The target is a RelE/ParE family toxin from a type II toxin-antitoxin system of Duganella. The site lies on its helices, within this sequence: MSNPSGTSAKCTIRWSSPAEAAMRKTLDHIFLQDPFAAAMVKKRLTAALDVISLQPNIGTPARTKSPRRFPIPKTGHVIEYRFAGNQVVITRWARHAQVRKL

The binder is a nanobody, numbered sequentially along its chain rather than by an antibody scheme, and it starts as: QVQLQESGGGLVQAGGSLRLSCAASGSTDLIFIMGWYRQAPGKEREFVAGIRWLGGTKYADSVKGRFTISRDNDTVYLQMNSLKPEDTAVYYCAALGADENRRSARRYYWGQGTQVTVSS

Structure prediction before any mutation:
């Protein structure tokens, strides 16, 4: 019999050191310039991580290397992640550079 | 509107331990750093420990190795071990975040404080 806490639980989310550092640098920079915009990015990132934790297959897979990409709505950023079993590891935080040329 | 509520203070003998908690409520998406300050009678309020929304901790030199700050969602904890009479103070939870009414401003939010008394 499945235990709801065991089988319906969200995947755990972890950040690689480089991805966490990149995300923190971005939010620190935004926070210094426009604290409310930083709060909105935090809110949208949190929502994206909730979705991924429930449906880790939702991101677009890369060819064979299996990092998946998930653009975070209305932030101009994308996260890449890998997952195995019950764990998701965020491996990259980046601007959506191929779409933005200003 | 961010509210901070501390708990866990009390009287303890030197060498003992206490665990403080601070629960944030309201517009908590505005918060980027939470932490603890303390104020002993006749002294200025001083920084004790802080934790960023994702990772990143910082401690005052006087508490390194004895105090540990941690976070679970919008609740922050301060584990205080090896307490000394010099740690006696009112401990205030603090948060640094965006000001909801002034979008370009950052703002500190404060709890009302919890007394920690360390007897010899």
């Amino acid at each position: 019999m499945s235990n709801p806490s065991g089988t319906s639980a969200k995947c755990t989310i972890r950040w690689s050191s480089p991805a966490e550092a990149a995300m923190r640098k971005t939010l620190d920079h935004i926070f210094l310039q426009d604290p409310f915009a930083a709060a909105m990015v935090k809110k949208r990132l949190t929502a994206a991580l909730d979705v991924i934790s429930l449906q880790p297959n939702i991101g677009t897979p890369a060819r064979t290397k299996s990092p998946r990409r998930f653009p975070i709505p209305k932030t101009g950023h994308v996260i890449e992640y890998r997952f195995a079993g019950n764990q998701v590891v965020i491996t990259r935080w980046a601007r959506h550079a191929q779409v933005r040329k200003l | 509107q961010v509210q901070l509520q501390e708990s866990g203070g009390g009287l303890v003998q030197a060498g003992g331990s206490l665990r403080l908690s601070c629960a944030a409520s309201g517009s908590t998406d505005l918060i980027f750093i939470m932490g603890w300050y303390r104020q002993a009678p006749g002294k200025e309020r001083e920084f004790v420990a802080g934790i960023r929304w994702l990772g990143g901790t910082k401690y005052a030199d006087s508490v390194k190795g004895r105090f540990t700050i941690s976070r679970d969602n919008d609740t922050v904890y301060l584990q205080m071990n090896s307490l000394k009479p010099e740690d006696t103070a009112v401990y205030y939870c603090a948060a640094l975040g965006a000001d909801e009414n002034r979008r370009s401003a950052r703002r500190y939010y404060w709890g009302q404080g919890t007394q920690v008394t360390v007897s010899s």

Every structure and every effect on binding described here comes from computation, not experiment. Edits always refer to the binder, and the starting design is the first running best.

Trial 1 combines W53D and R103M. W53, in CDR2, rests against target L27, K42 and L45, while R103, in CDR3, lies on target F36. The variant is predicted to associate far less readily than the running best and has no reliable pose. Replacing a broad ring with a short, charged side chain probably forfeits nonpolar contact, though R103M may contribute.

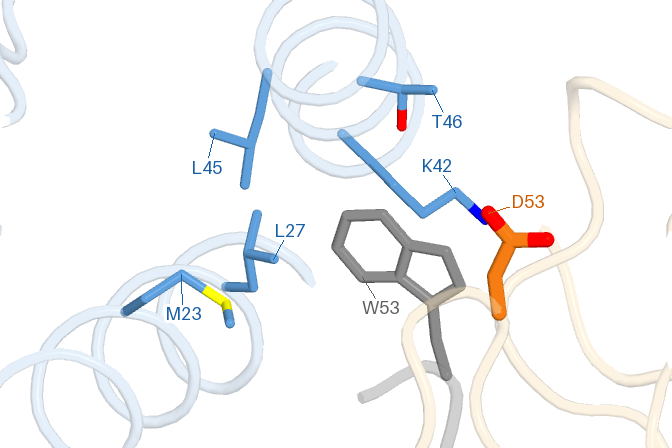
W53D near target L27, K42 and L45, with the old side chain gray, the new one orange and target residues blue. Only one of the repeated predictions is pictured each time, with dashes for its possible hydrogen bonds; the discussion ignores those that don't recur across predictions.

Trial 2 makes L54M and L96Q. L54 touches target W15 and M23 and forms a backbone hydrogen bond to target R24; L96 meets target F31. Predicted binding holds, and the running best stays. M54 retains only target M23, and Q96 still reaches target F31, suggesting that neither leucine is essential.

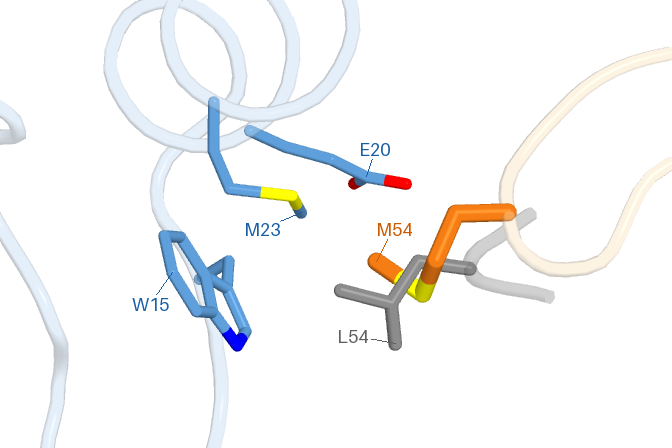
L54M near target W15, E20 and M23.

Trial 3 makes G97L and S104A in CDR3, where the old residues graze target F31 and P35, respectively. Modelled affinity goes down. No dependable pose emerges, so contacts cannot explain the loss, although the loop may need glycine's small size or flexibility.

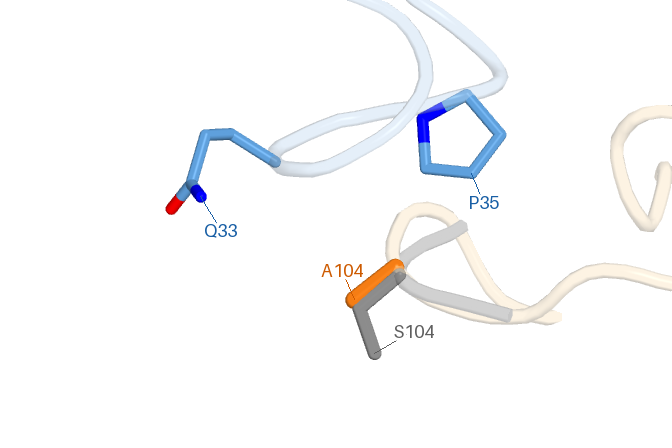
S104A near target Q33 and P35.

Trial 4 brings D29W, I33E and D99S. D29, in CDR1, leans on target K43, and the other two have no lasting contact. The variant is expected to associate more readily and becomes the running best. W29 spreads across target F36, A39, M40 and K43, with a backbone hydrogen bond to target K42. E33 makes no steady contact, and S99 brushes target F36. Covering nonpolar surface with the large ring is the likeliest gain, though the edits are not separated.

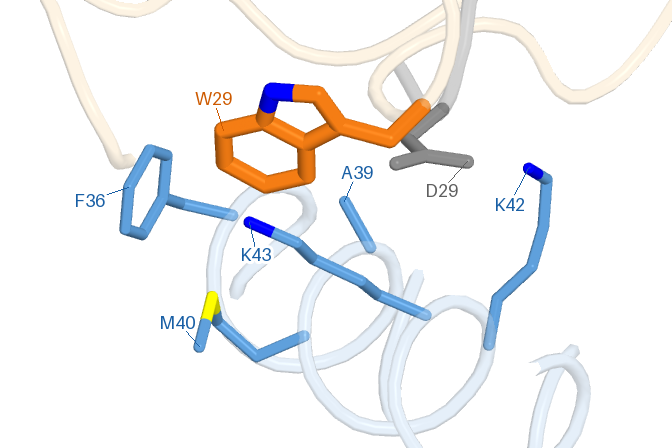
D29W near target F36, A39, M40, K42 and K43.

Trial 5 makes L54F, G55D and A98L. L54 contacts target M23 and R24, G55 skims target R24, and A98 sits on target P35. Predicted binding worsens sharply, and no pose is trustworthy. All three residues grow, so crowding is plausible but cannot be pinned on one.

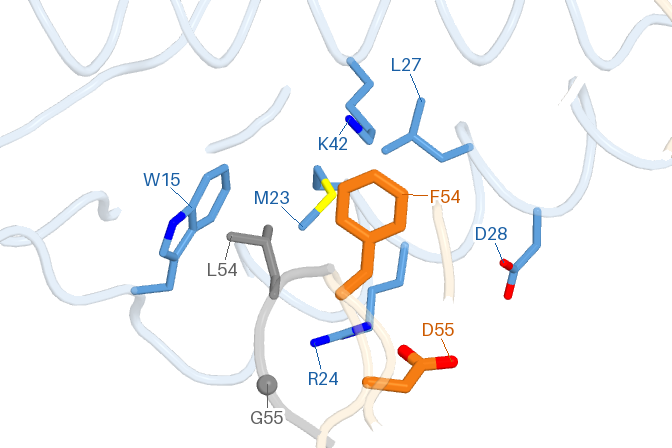
L54F and G55D, laid onto the earlier pose, near target M23, R24, L27 and D28.

Trial 6 combines W29D, S99D and Y108R. W29 covers the target patch around A39 and M40, S99 brushes target F36, and Y108 has no steady partner. Computed affinity goes down. D29 keeps only target K43, while D99 and R108 make no lasting contact. The uncovered patch supports the idea that tryptophan is useful here.

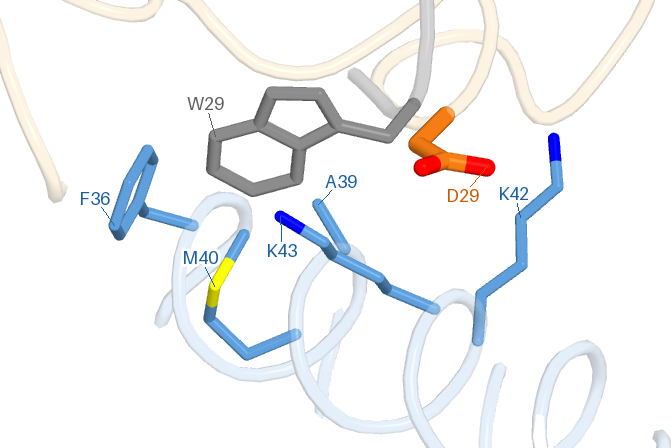
W29D near target F36, A39, M40 and K43.

Trial 7 pairs G56D with R106L. G56 has no stable contact, and R106 lies against target F31. The variant is predicted to associate more readily and is carried forward as the running best. D56 forms a salt bridge with target R24, and L106 touches both target F31 and P35. Either the charge pairing or the nonpolar fit could account for the gain.

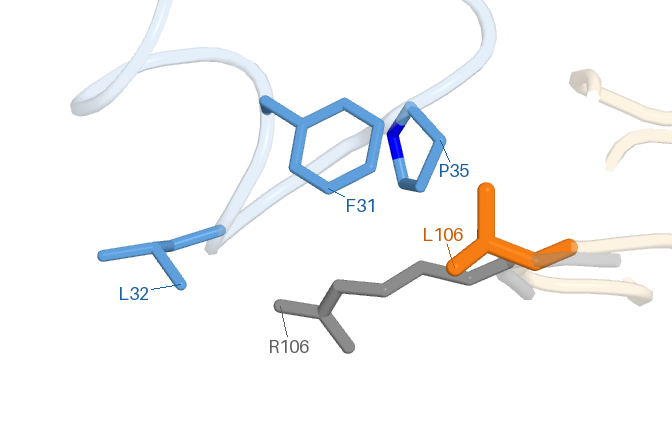
R106L near target F31, L32 and P35.

Trial 8 makes F32M, E33I and L106R. Binder F32 nestles among target F31, A38, A39 and K42; E33 has no steady partner; L106 covers target F31 and P35. Modelled binding worsens greatly. M32 loses both target alanines, and I33 gains nothing. R106 keeps leucine's partners and adds a hydrogen bond to the backbone of target L32. Suspicion therefore falls on the missing ring, which probably fills this space better than a flexible chain.

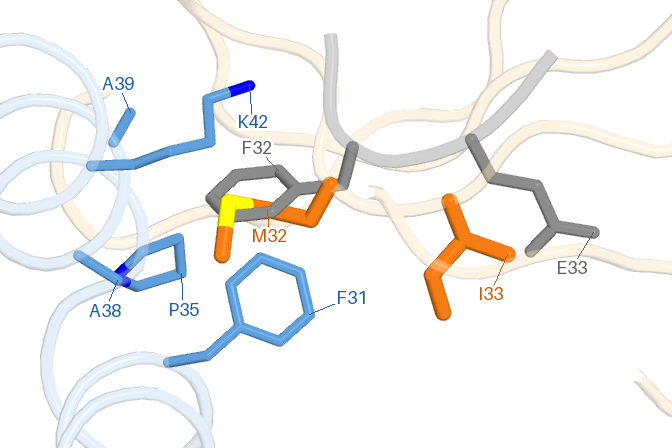
F32M and E33I near target F31, A38, A39 and K42.

Trial 9 makes D56W and A98Y. D56 pairs with target R24, and A98 lies against target P35 and F36. Predicted affinity falls steeply, leaving no credible pose. Tryptophan cannot form the salt bridge, and tyrosine may be too large for alanine's place.

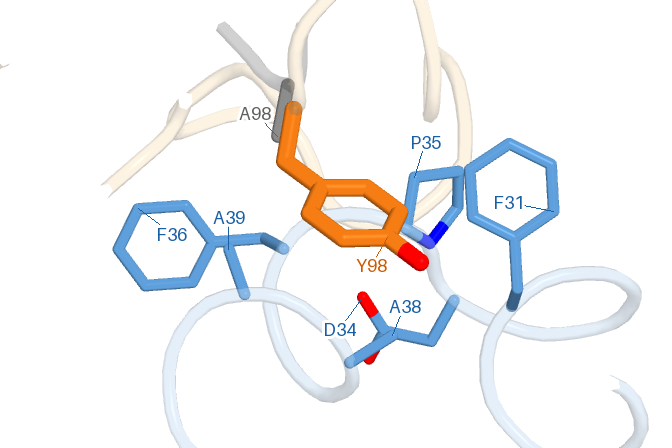
A98Y, laid onto the earlier pose, near target F31, P35, F36 and A39.

Trial 10 combines R103H and L106R. R103 now lacks a steady contact, while L106 rests on target F31 and P35. The variant is expected to associate about as readily as the running best, which stays. H103 grazes target P35, and R106 keeps both partners, perhaps through its nonpolar stem. This hints that G56D mattered more than R106L in trial 7.

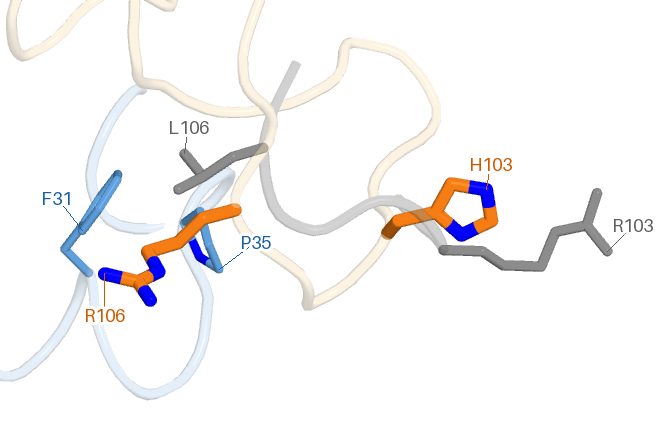
L106R and R103H near target F31 and P35.

Trial 11 makes L30V, A98F and S99R. L30 touches target F36, A98 meets target P35 and F36, and S99 skims target F36. Computed binding worsens markedly, with no reliable pose. Enlarging A98 again accompanies a large loss, which suggests limited room there.

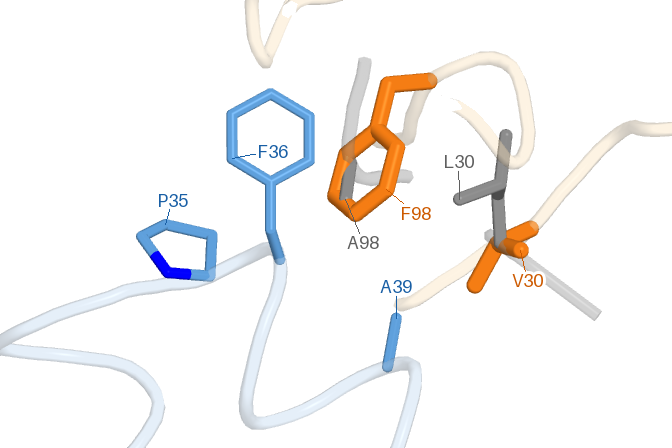
A98F and L30V near target P35, F36 and A39.

Trial 12 brings L54T, R102L and L106A. L54 contacts target M23 and R24, R102 has no lasting partner, and L106 covers target F31 and P35. Predicted affinity holds steady, and the edits are not kept. T54 meets target D28, L102 stays free, and A106 retains only target F31. Binder R52 gains a salt bridge to target D28, possibly offsetting lost packing.

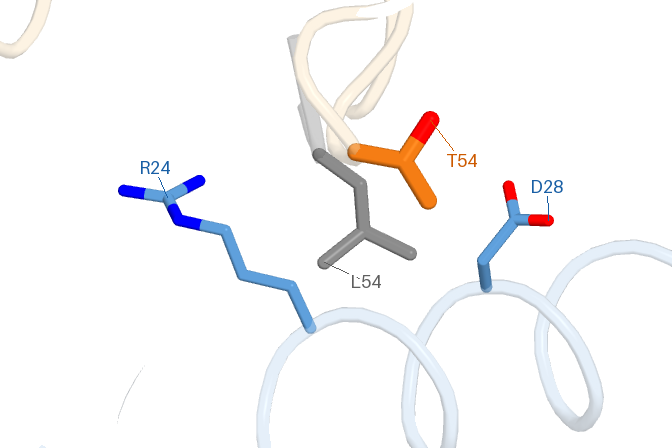
L54T, with the old binder laid onto the new pose, near target R24 and D28.

Trial 13 pairs L54V with Y108R. L54 lies on target M23 and R24, and Y108 has no steady contact. The variant is modelled to associate more readily and becomes the running best. V54 sits against target R24 and D28, while R108 has no stable partner. Binder R52 pairs with target D28 and binder T28 regains a backbone hydrogen bond to target K42, though W29 and L30 leave target F36. Compact valine may let the loops settle better, but threonine gave similar shifts without a predicted gain, and Y108R could act indirectly.

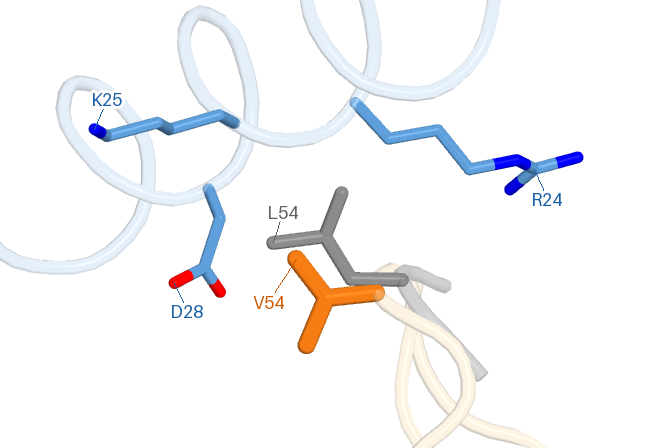
L54V, with the old binder laid onto the new pose, near target R24, K25 and D28.

Trial 14 makes T28I, G97L and R102Y. Binder T28 has its backbone hydrogen bond to target K42, G97 grazes target F31, and R102 is free. Predicted binding worsens severely. None of the new residues holds a contact, and binder F32 and W53 lose interactions with target K42 and R24, respectively. G97L features in a second loss, so it may distort CDR3.

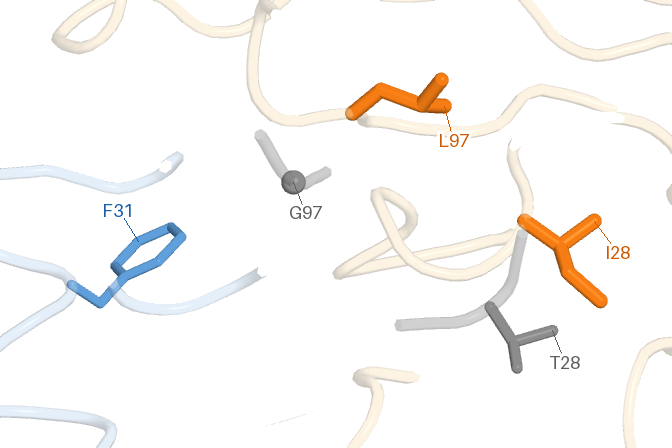
T28I and G97L, shown with target F31.

Trial 15 combines L30K and A98V. L30 brushes target A39, and A98 sits on target P35. Expected affinity drops a long way. K30 has no steady partner, and V98 reaches target P35, F36 and A39, yet binder W53 loses target D28 and a hydrogen bond to the backbone of target R24. Even modest bulk at 98 may shift the binder, although lysine could share responsibility.

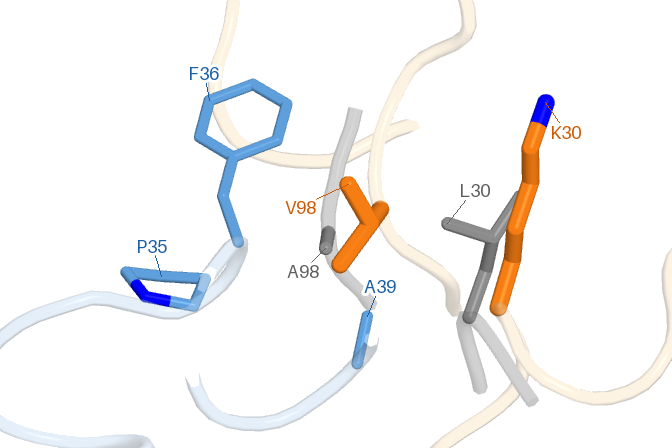
A98V and L30K near target P35, F36 and A39.

Trial 16 makes W29D, A105G and L106R. W29 spans target A39, M40, K42 and K43, A105 skims target P35, and L106 covers target F31 and P35. The variant is predicted to associate less readily. G105 and R106 preserve the old contacts, but D29 keeps only the two target lysines. Lost nonpolar coverage is again the probable cause.

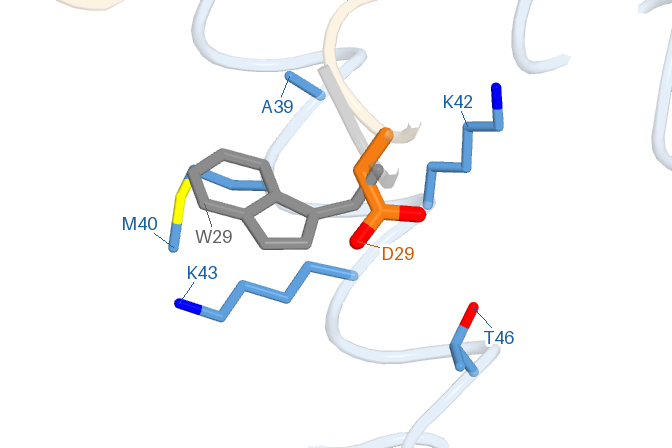
W29D near target A39, M40, K42 and K43.

The overall best is the trial 13 design, carrying D29W, I33E, L54V, G56D, D99S, R106L and Y108R. It has a confidently modelled interface and is predicted to bind far better than the start. Its sequence is: QVQLQESGGGLVQAGGSLRLSCAASGSTWLIFEMGWYRQAPGKEREFVAGIRWVGDTKYADSVKGRFTISRDNDTVYLQMNSLKPEDTAVYYCAALGASENRRSALRRYWGQGTQVTVSS

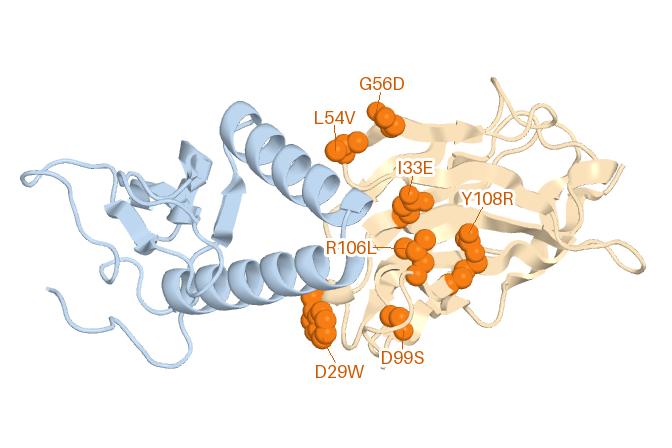
The final complex, with the target pale blue, the binder pale orange and side chains that differ from the start as orange spheres.

The predictions favor a binder built around three aromatic residues: W29 over target A39 and M40, F32 among target F31, A38 and A39, and W53 between target M23, L27 and K42. Backbone hydrogen bonds from binder T28 and I31 to target K42 support CDR1. In CDR2, the models favor compact V54 and R52 opposite target D28. Acidic D56 arrives with a predicted gain, though its salt bridge to target R24 is not among the final design's main contacts. Binder position 106, over target F31 and P35, appears to accept leucine, arginine or alanine.

The predictions argue against giving up any of the three rings, and against enlarging binder G97 or A98, where the fit to the target appears to need small residues. Because every trial changes several positions, these preferences remain inferences, firmest where the same pattern recurs.